Mutating a Minibinder Against a Croceibacter DUF922 Protein

Target, a DUF922 domain-containing protein from Croceibacter: MGNFKTLAVFLLLGMVSLGYTQQKISYDDHPVLTWSDFKGAPVYDSEFHANTNSGFSYTWSYKTTNGEVDLQYEVYSTFYPNGSWVHPDHKTDKLLKHEQAHFDISEIHARKLRKAMQAYKPGRNIRKDLQKLYNDIELERVKMQGEFDLESAHSMNSQAEMKWQAHIAKELDKLKEYAKK

Starting minibinder, 64 residues: MKIVEIEIGDFIEDRTQYIPVVTKAIDDDGDEVEIGTLFTEFLAKNKEEYEKYKKIFLEALKKL

Predicted structure:
């Protein structure tokens, strides 16, 4: 039972020894961003002055012993500093709050996945079932993120931005029991 | 633990920034174990980069 995480750690250690890793910021350890976290090369031909690269992911393992399934999982919400950027002359608090909201949206969907996995009863194809849960929730994240940017005009519509900020905060609070401890 | 099979997932256009890996193994008690991992340590911007990282990952696994 306790060795499932050991195998995943062993594979990860093999990849680290090859030097192919990138910096990650976990919502669970570092929920509030600052501009110093945005380390990517700015895209100057963009009409937008910043970009947040964030998302959620999961690991899972199971062992079947005498028809009994022991399923374990972890869900992560992650910000990628090297994939996130800001135009240096636009490092305002307003824009930072907008980019923070994208990381908050990723956490909302990580919490939705934790809720779905907690309720999941293992079926005949655990890998496919979990993949469907993830894919369905990821489609929701992409939709929410896109609607946020469209309606707020990437923070330039202050009324829509304020409504979206309140909405995102409310959705996080509704799912507070599914934050990673 | 004895690794039996490793499967690396397909690239999904516009969403894949990680390497989805499924490992099948036999533990020390002889029981079958399956582990799914999304390796987010790689940023693949497109299919070409994804296939490059996939090859690097597979070559690293051959040394195990």
């Amino acid at each position: 039972m306790g060795n499932f995480k050991t195998l995943a750690v062993f594979l990860l250690l093999g990849m680290v020894s090859l030097g192919y890793t990138q910096q990650k910021i976990s919502y669970d350890d570092h929920p509030v961003l600052t501009w110093s976290d945005f380390k990517g090369a700015p895209v100057y031909d963009s009409e937008f002055h910043a970009n947040t690269n964030s998302g959620f992911s999961y690991t899972w393992s199971y062992k079947t012993t005498n028809g009994e399934v022991d399923l374990q999982y972890e869900v992560y919400s992650t910000f990628y500093p090297n994939g996130s950027w800001v135009h240096p002359d636009h490092k305002t608090d307003k824009l930072l709050k907008h980019e923070q909201a994208h990381f908050d949206i990723s956490e909302i969907h990580a919490r939705k996945l934790r809720k779905a996995m907690q309720a999941y009863k293992p079926g005949r194809n655990i890998r496919k079932d979990l993949q469907k849960l993830y894919n369905d929730i990821e489609l929701e994240r992409v939709k929410m993120q896109g609607e946020f940017d469209l309606e707020s005009a990437h923070s330039m519509n202050s009324q829509a931005e304020m409504k979206w900020q309140a909405h995102i905060a409310k959705e996080l609070d509704k799912l507070k029991e599914y934050a990673k401890k | 633990m004895k690794i039996v099979e490793i499967e690396i997932g397909d690239f999904i256009e516009d969403r894949t920034q990680y390497i989805p890996v499924v490992t099948k193994a036999i533990d020390d008690d002889g029981d079958e174990v399956e582990i799914g991992t999304l390796f987010t340590e790689f940023l693949a911007k497109n299919k070409e980069e994804y296939e490059k990282y996939k090859k690097i990952f597979l070559e690293a696994l051959k040394k195990l």

The site combined an exposed sheet edge with the target's hydrophobic N-terminal stretch. The binder's third strand extended the sheet, with its Glu34 and Gly36 forming backbone hydrogen bonds to target Tyr62 and Trp60. The following loop and helix lay against target Leu11, Leu12, Met15 and Tyr20, while acidic binder residues formed salt bridges with target Lys24, Lys63 and Arg127. All structures, and every verdict on whether a mutation strengthened, weakened or preserved binding, came from computation rather than measurement.

Round 1. I56F+F57M left predicted affinity about the same, so the starting design was retained. In the binder's helix, Phe56 kept the isoleucine's contact with target Tyr20 and added Val16. Binder Phe57 had rested on target Met15, whereas Met57 met Leu13 and Val16. The binder shifted, apparently trading one hydrophobic arrangement for a comparable one.

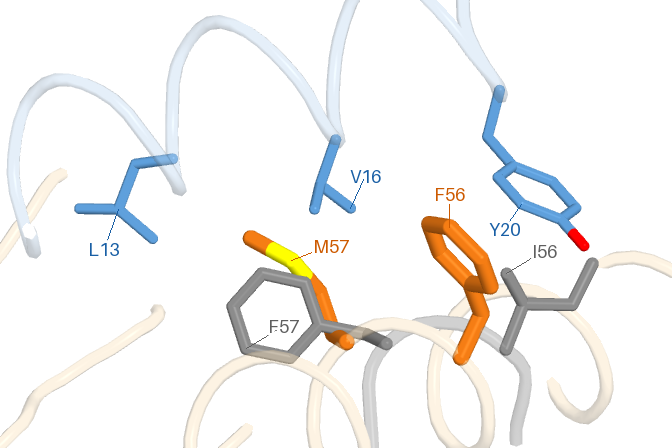
I56F+F57M is shown with the old binder laid onto the new pose, old side chains in gray, new ones in orange, and target Leu13, Val16 and Tyr20 in blue. In every panel, a dashed line is a polar contact in that particular model; the text goes by what most predictions agree on, which may be fewer bonds.

Round 2. V22E+E34Y gave a predicted gain and became the best design so far. On the binder's second strand, Val22 had touched target Trp60 and Arg127; Glu22 formed a salt bridge with that arginine. On the third strand, Tyr34 gave up the glutamate's bridge to the same arginine but kept its backbone pairing and packing with target Tyr62. The pair may have worked by relocating the charge and putting an aromatic ring beside another, although neither mutation was tested alone.

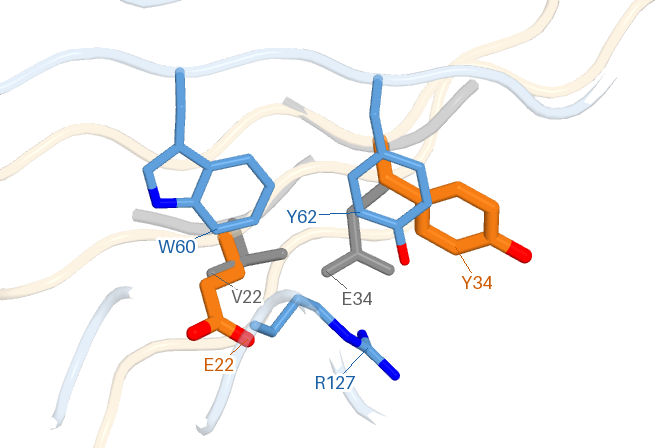
V22E+E34Y is shown with target Trp60, Tyr62 and Arg127.

Round 3. With T37E+E41K, predicted affinity was lower, and the pair was dropped. Binder Thr37, on the third strand, had only grazed the target, while Glu37 lay against target Phe10 and Thr59 in a shifted pose. In the binder's loop, Lys41 lost the salt bridge from Glu41 to target Lys24. Placing like charges near each other could have contributed, as could the new charge on the strand.

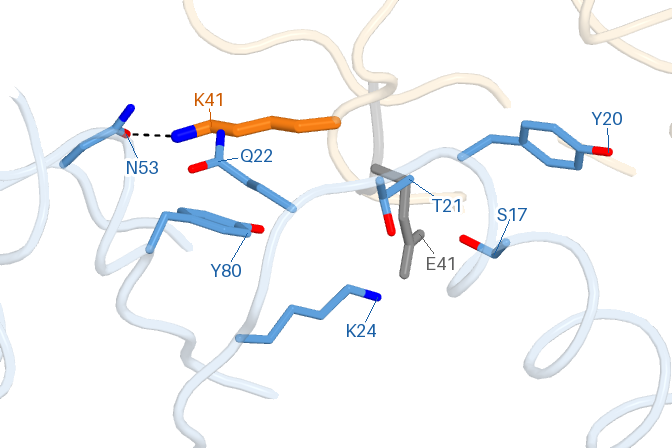
E41K is shown among target residues including Tyr20, Gln22 and Lys24.

Round 4. Y18M+E41L made the design less likely to bind, by the model, and was not kept. Binder loop residue Tyr18 had lightly touched target Gly55, Phe56, Tyr80 and Tyr134; methionine settled on Ser57 instead. Binder Leu41 could not form a salt bridge with target Lys24, and the pose moved. The costs of losing the ring and the charge could not be separated.

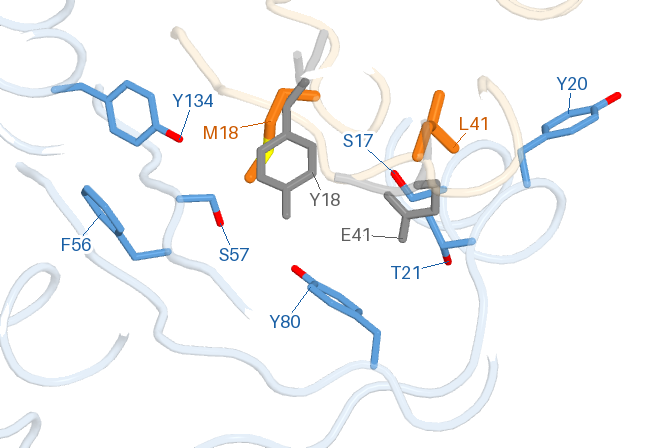
Y18M+E41L is shown near target Tyr20, Phe56, Ser57 and Tyr80.

Round 5. I3W caused a large predicted loss and was discarded. Ile3, on the binder's first strand, had no consistent target contact in the best design so far, yet the tryptophan variant could not be placed reliably. Lost contacts did not explain this; the bulky ring may have disturbed the binder's own packing or its approach to the target.

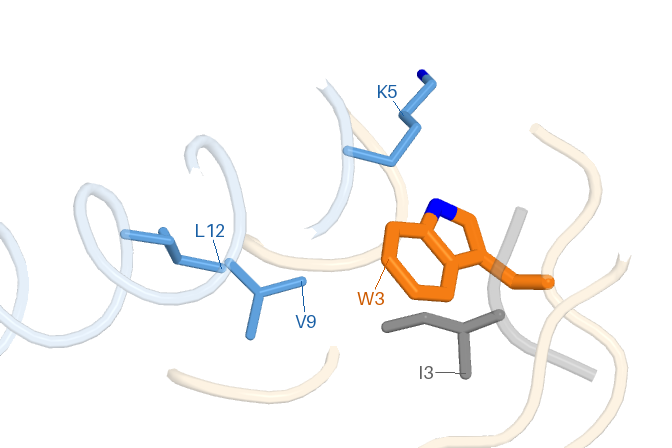
I3W is shown with target Lys5, Val9 and Leu12.

Round 6. Predicted affinity was lower for E7Y+Y34D, which was set aside. On the binder's first strand, Tyr7 leaned on target Arg127, which Glu7 had only brushed. Binder Asp34 preserved the backbone pairing with target Tyr62, added a hydrogen bond to it and touched Trp60. Despite these extra contacts, a small acid may have suited this aromatic patch less well than a ring, though E7Y could also have been responsible.

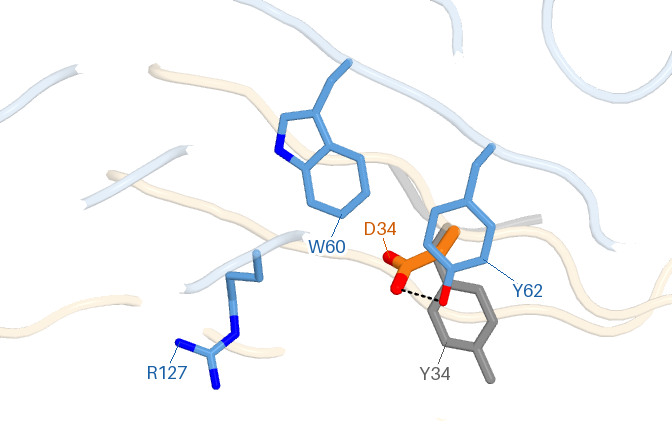
Y34D is shown beside target Trp60, Tyr62 and Arg127.

Round 7. V33S left the design far less likely to bind, by the model, and valine stayed. Binder Val33 had packed against target Lys63 from the third strand; with serine, no dependable arrangement of the complex emerged. Valine is nonpolar and favors strand conformations, so a polar replacement plausibly weakened both the packing and the strand that paired with the target.

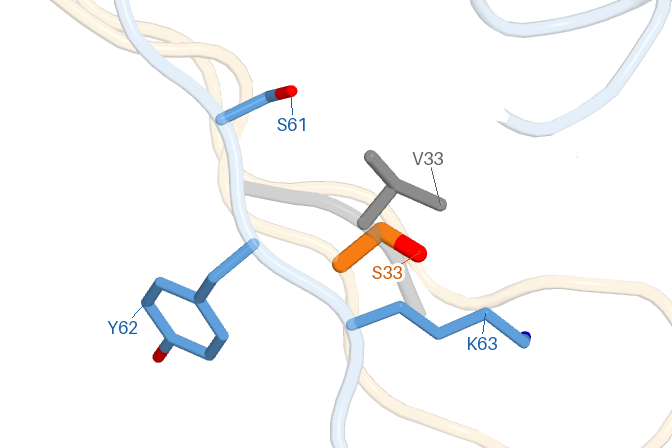
V33S is shown with target Ser61, Tyr62 and Lys63.

Round 8. E22V+I35R produced a predicted loss and was not carried forward. Binder Val22 touched target Trp60 and Arg127 but lacked the glutamate's salt bridge, which binder Tyr34 could not replace. On the third strand, Arg35 contacted target Ser61 as isoleucine had. Removing an acid and adding a base may both have been unfavorable near the target's positive charges.

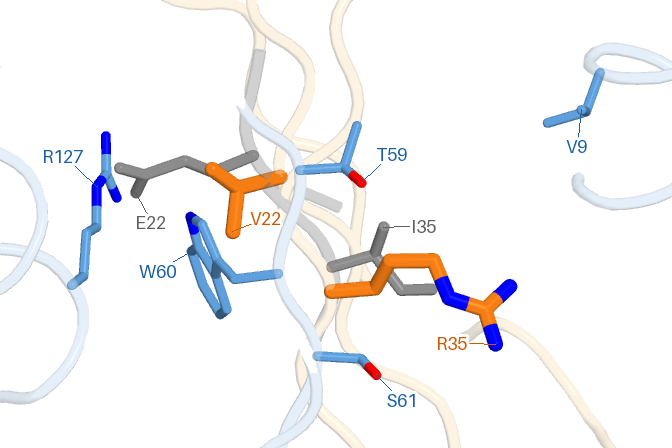
E22V+I35R is shown near target Val9, Trp60, Ser61 and Arg127.

Round 9. T40P raised predicted affinity and joined V22E+E34Y in the best design so far. In the binder's loop, Thr40 had hydrogen-bonded to target Gln22 and Lys24. Pro40 instead packed against Lys24 and made a backbone hydrogen bond to target Tyr80. Nearby, binder Gly36 and Thr37 gained hydrogen bonds to target Thr59. Proline restricts the backbone, and it may have held the loop in a shape that seated the preceding strand better.

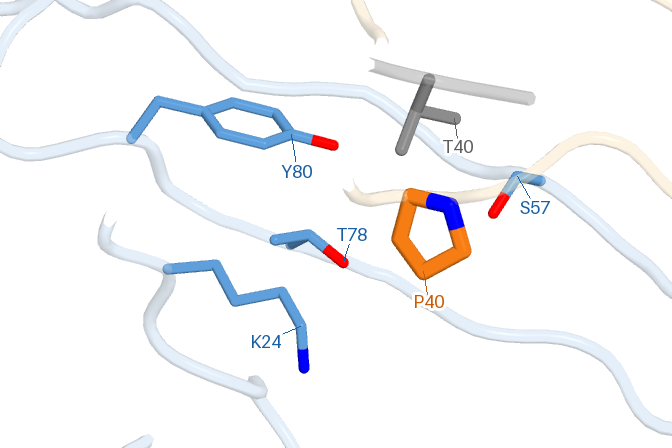
T40P is shown with target Lys24, Ser57, Thr78 and Tyr80.

Round 10. E22F+E41L made little difference to predicted affinity and was not adopted. Binder Phe22 packed against target Trp60, Arg127 and Gln131, giving up the glutamate's salt bridge and hydrogen bond. Binder Leu41 lost all the steady contacts of Glu41, including its bridge to target Lys24. Neither bridge therefore appeared indispensable, although aromatic packing may have offset a loss.

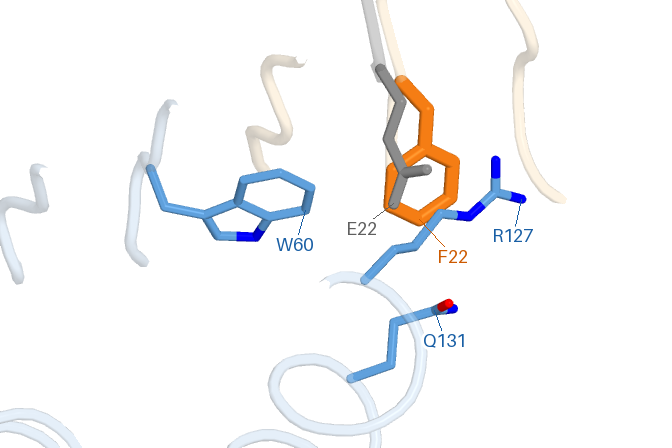
E22F is shown beside target Trp60, Arg127 and Gln131.

Round 11. M1I+G36I lowered predicted affinity and was rejected. The binder's first residue moved from target Leu7 to Asn3. In the paired strand, Ile36 kept the backbone bond to target Trp60 and reached Tyr58 and Arg127, but lost the bond to Thr59. Binder Glu22 also lost contact with target Trp60, suggesting that a side chain crowded the space glycine had left open, though G36I was not tested alone.

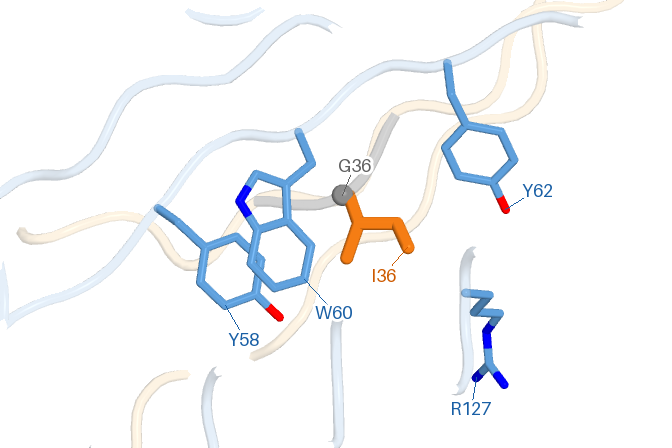
G36I is shown with target Tyr58, Trp60, Tyr62 and Arg127.

Round 12. Y18N brought a large predicted loss, so tyrosine remained. In the best design so far, binder Tyr18 now lay against target Phe56, Ser57 and Tyr80 and hydrogen-bonded to Tyr80. Asparagine preserved that hydrogen bond but none of the packing. This single mutation pointed to the ring's broad contact surface as its main contribution.

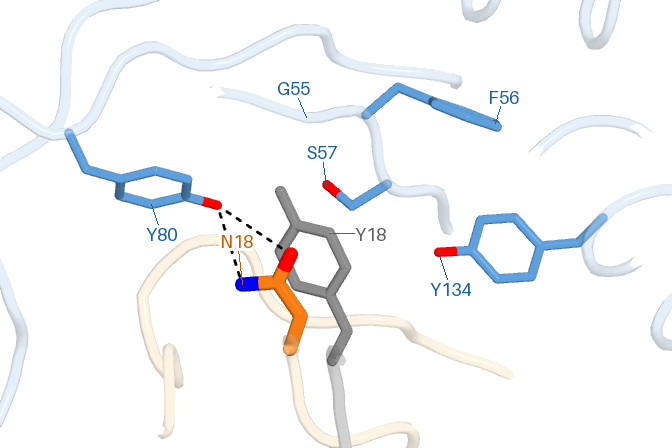
Y18N is shown with target Gly55, Phe56, Ser57, Tyr80 and Tyr134.

Round 13. After Y34F+T37S, predicted affinity was essentially unchanged, and the best design so far stood. Binder Phe34 paired and packed with target Tyr62 as tyrosine had, suggesting that the hydroxyl added little. Binder Ser37 only skimmed target Thr59, where threonine had packed and hydrogen-bonded, but this looser contact carried no evident net cost.

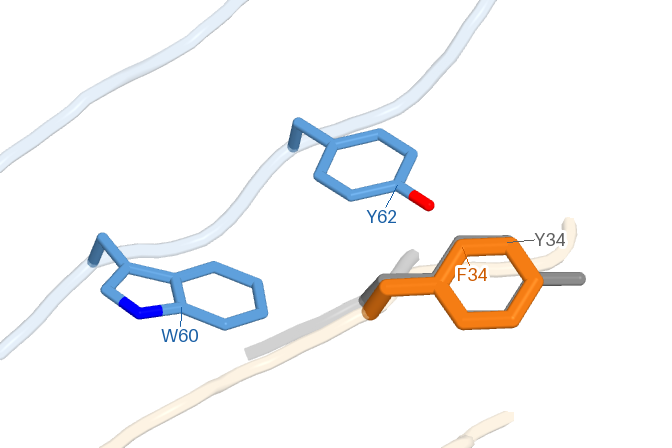
Y34F is shown beside target Trp60 and Tyr62.

Round 14. V33E+Y53T gave far lower predicted affinity and was discarded. Binder Glu33 exchanged the valine's packing against target Phe4 and Lys63 for a hydrogen bond to the Phe4 backbone, and binder Asp31 lost its salt bridge to target Lys63. Position 53 in the binder's helix had only marginal contact with target Tyr20 before and after. Together with V33S, this made the loss of valine the likelier cause.

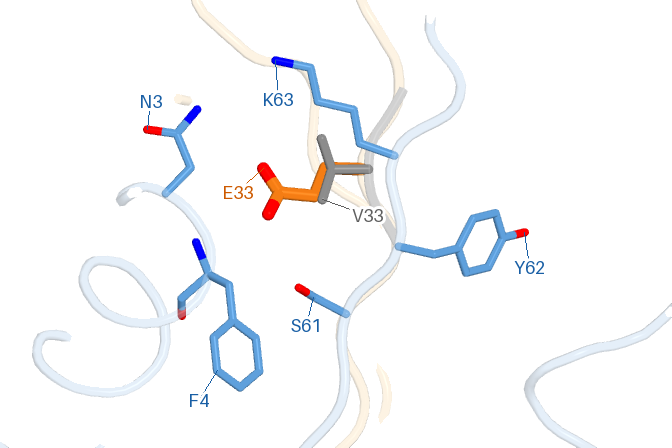
V33E is shown near target Phe4, Tyr62 and Lys63.

Round 15. F57I made the design more likely to bind, by the model, and was carried forward. In the binder's helix, Phe57 had rested on target Met15, whereas Ile57 had no consistent target partner. Binder Ile3 and Thr23 also lost contact with target Leu7. The contacts, being only losses, did not account for the predicted gain.

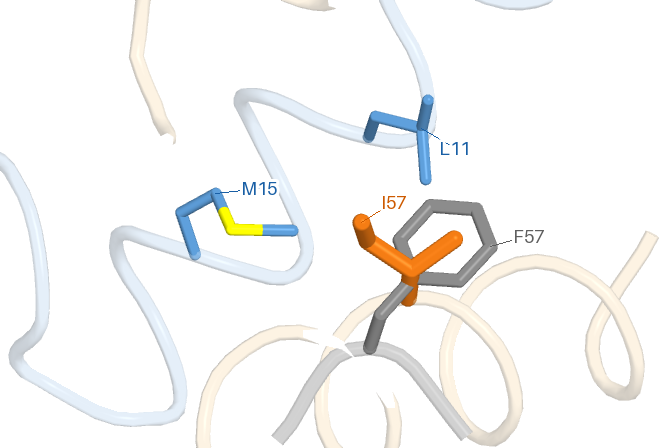
F57I is shown with target Leu11 and Met15.

Round 16. M1S+E32D was neutral for predicted affinity and was not retained. Binder Met1 had grazed target Asn3, and serine found no steady partner. On the binder's third strand, either acid at position 32 made only glancing contact with target Tyr62 and Lys63. Both positions seemed peripheral enough to tolerate these changes.

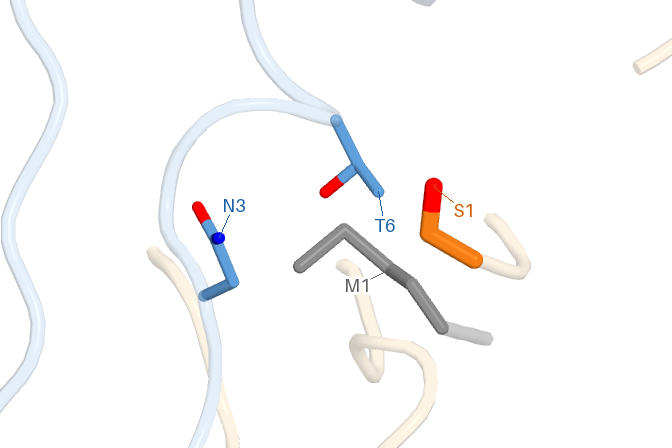
M1S is shown near target Asn3 and Thr6.

Round 17. E22T+T37V resulted in a predicted loss, leaving the best design so far unchanged. Binder Thr22 touched target Trp60 and Arg127 but lacked the glutamate's salt bridge and its hydrogen bond to Gln131. Binder Val37 still packed against target Thr59, but the hydrogen bonds to that residue from binder positions 36 and 37 disappeared. Either set of lost polar contacts could have mattered.

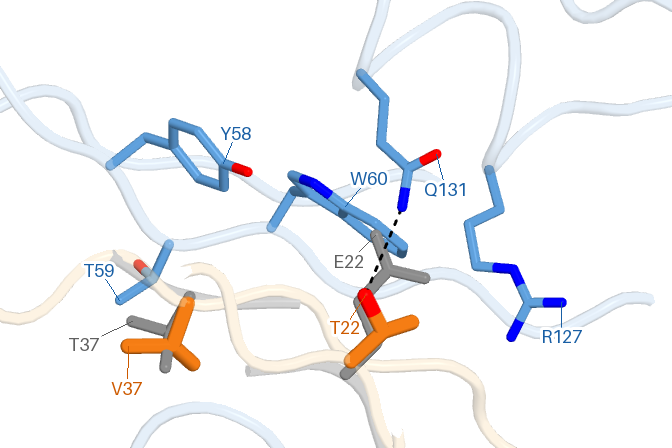
E22T+T37V is shown with target Tyr58, Thr59, Trp60, Arg127 and Gln131.

Round 18. With E22T+T23I, predicted affinity was higher, and both mutations were kept. Binder Thr22 again packed against target Arg127 without a salt bridge. Its neighbor Ile23 just reached target Leu13, where threonine had lacked a steady contact. The pose shifted, bringing binder Ile3 onto target Leu12 and binder Ile35 onto target Val9 and Leu13, while some other contacts lapsed. This hydrophobic repacking may explain the gain. Because round 17 shared E22T, the difference between them lay in adding Ile23, keeping Thr37, or both.

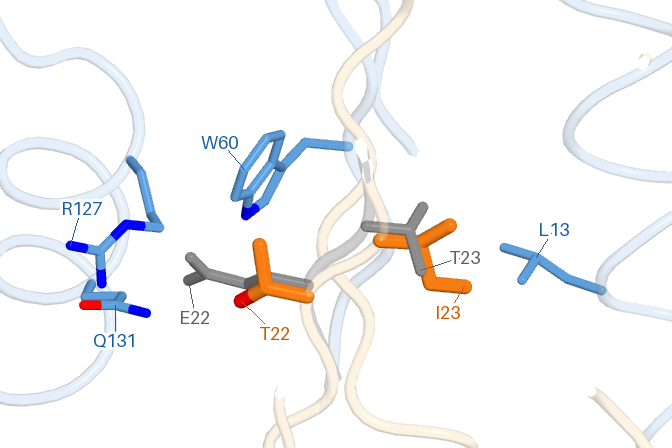
E22T+T23I is shown with target Leu13, Trp60, Arg127 and Gln131.

The best design overall came from round 18: MKIVEIEIGDFIEDRTQYIPVTIKAIDDDGDEVYIGTLFPEFLAKNKEEYEKYKKIILEALKKL

It differed from the start by V22T+T23I+E34Y+T40P+F57I. Its predicted affinity was far higher, and its interface was modelled with confidence.

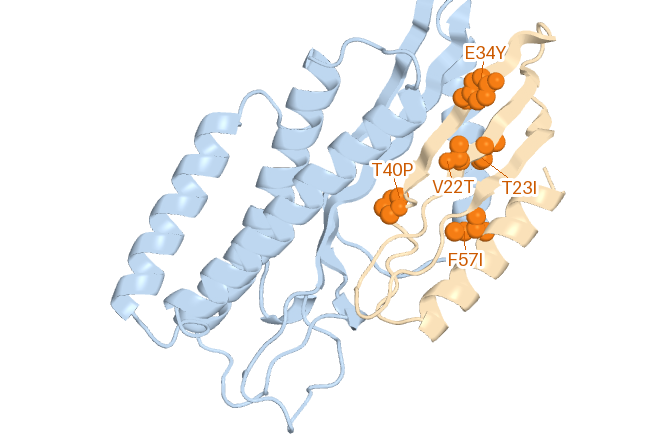
The whole final complex is shown with the target in pale blue, the binder in pale orange, and side chains that differ from the start as orange spheres.

Against this target, the predictions favored a binder that extended the sheet, pairing the backbone of its residues 34, 36 and 38 with target Tyr62, Trp60 and Tyr58. The clearest side-chain preferences in the binder were an aromatic ring at 18 against target Phe56 and Tyr80, a nonpolar, strand-forming valine at 33, and proline at 40 beside target Lys24. Isoleucine was preferred to tryptophan at 3 and to phenylalanine at 57, for reasons the contacts left unclear.

Paired mutations gave more tentative support to an aromatic residue at binder position 34, glycine at 36 and a small hydroxyl-bearing residue at 37, with isoleucines at 23 and 35 facing the target's hydrophobic N-terminal helix. Salt bridges from binder positions 22 and 41 could be given up in some combinations. Above all, the predictions favored avoiding polar residues at 33, a small polar replacement for the ring at 18, and extra bulk at 3.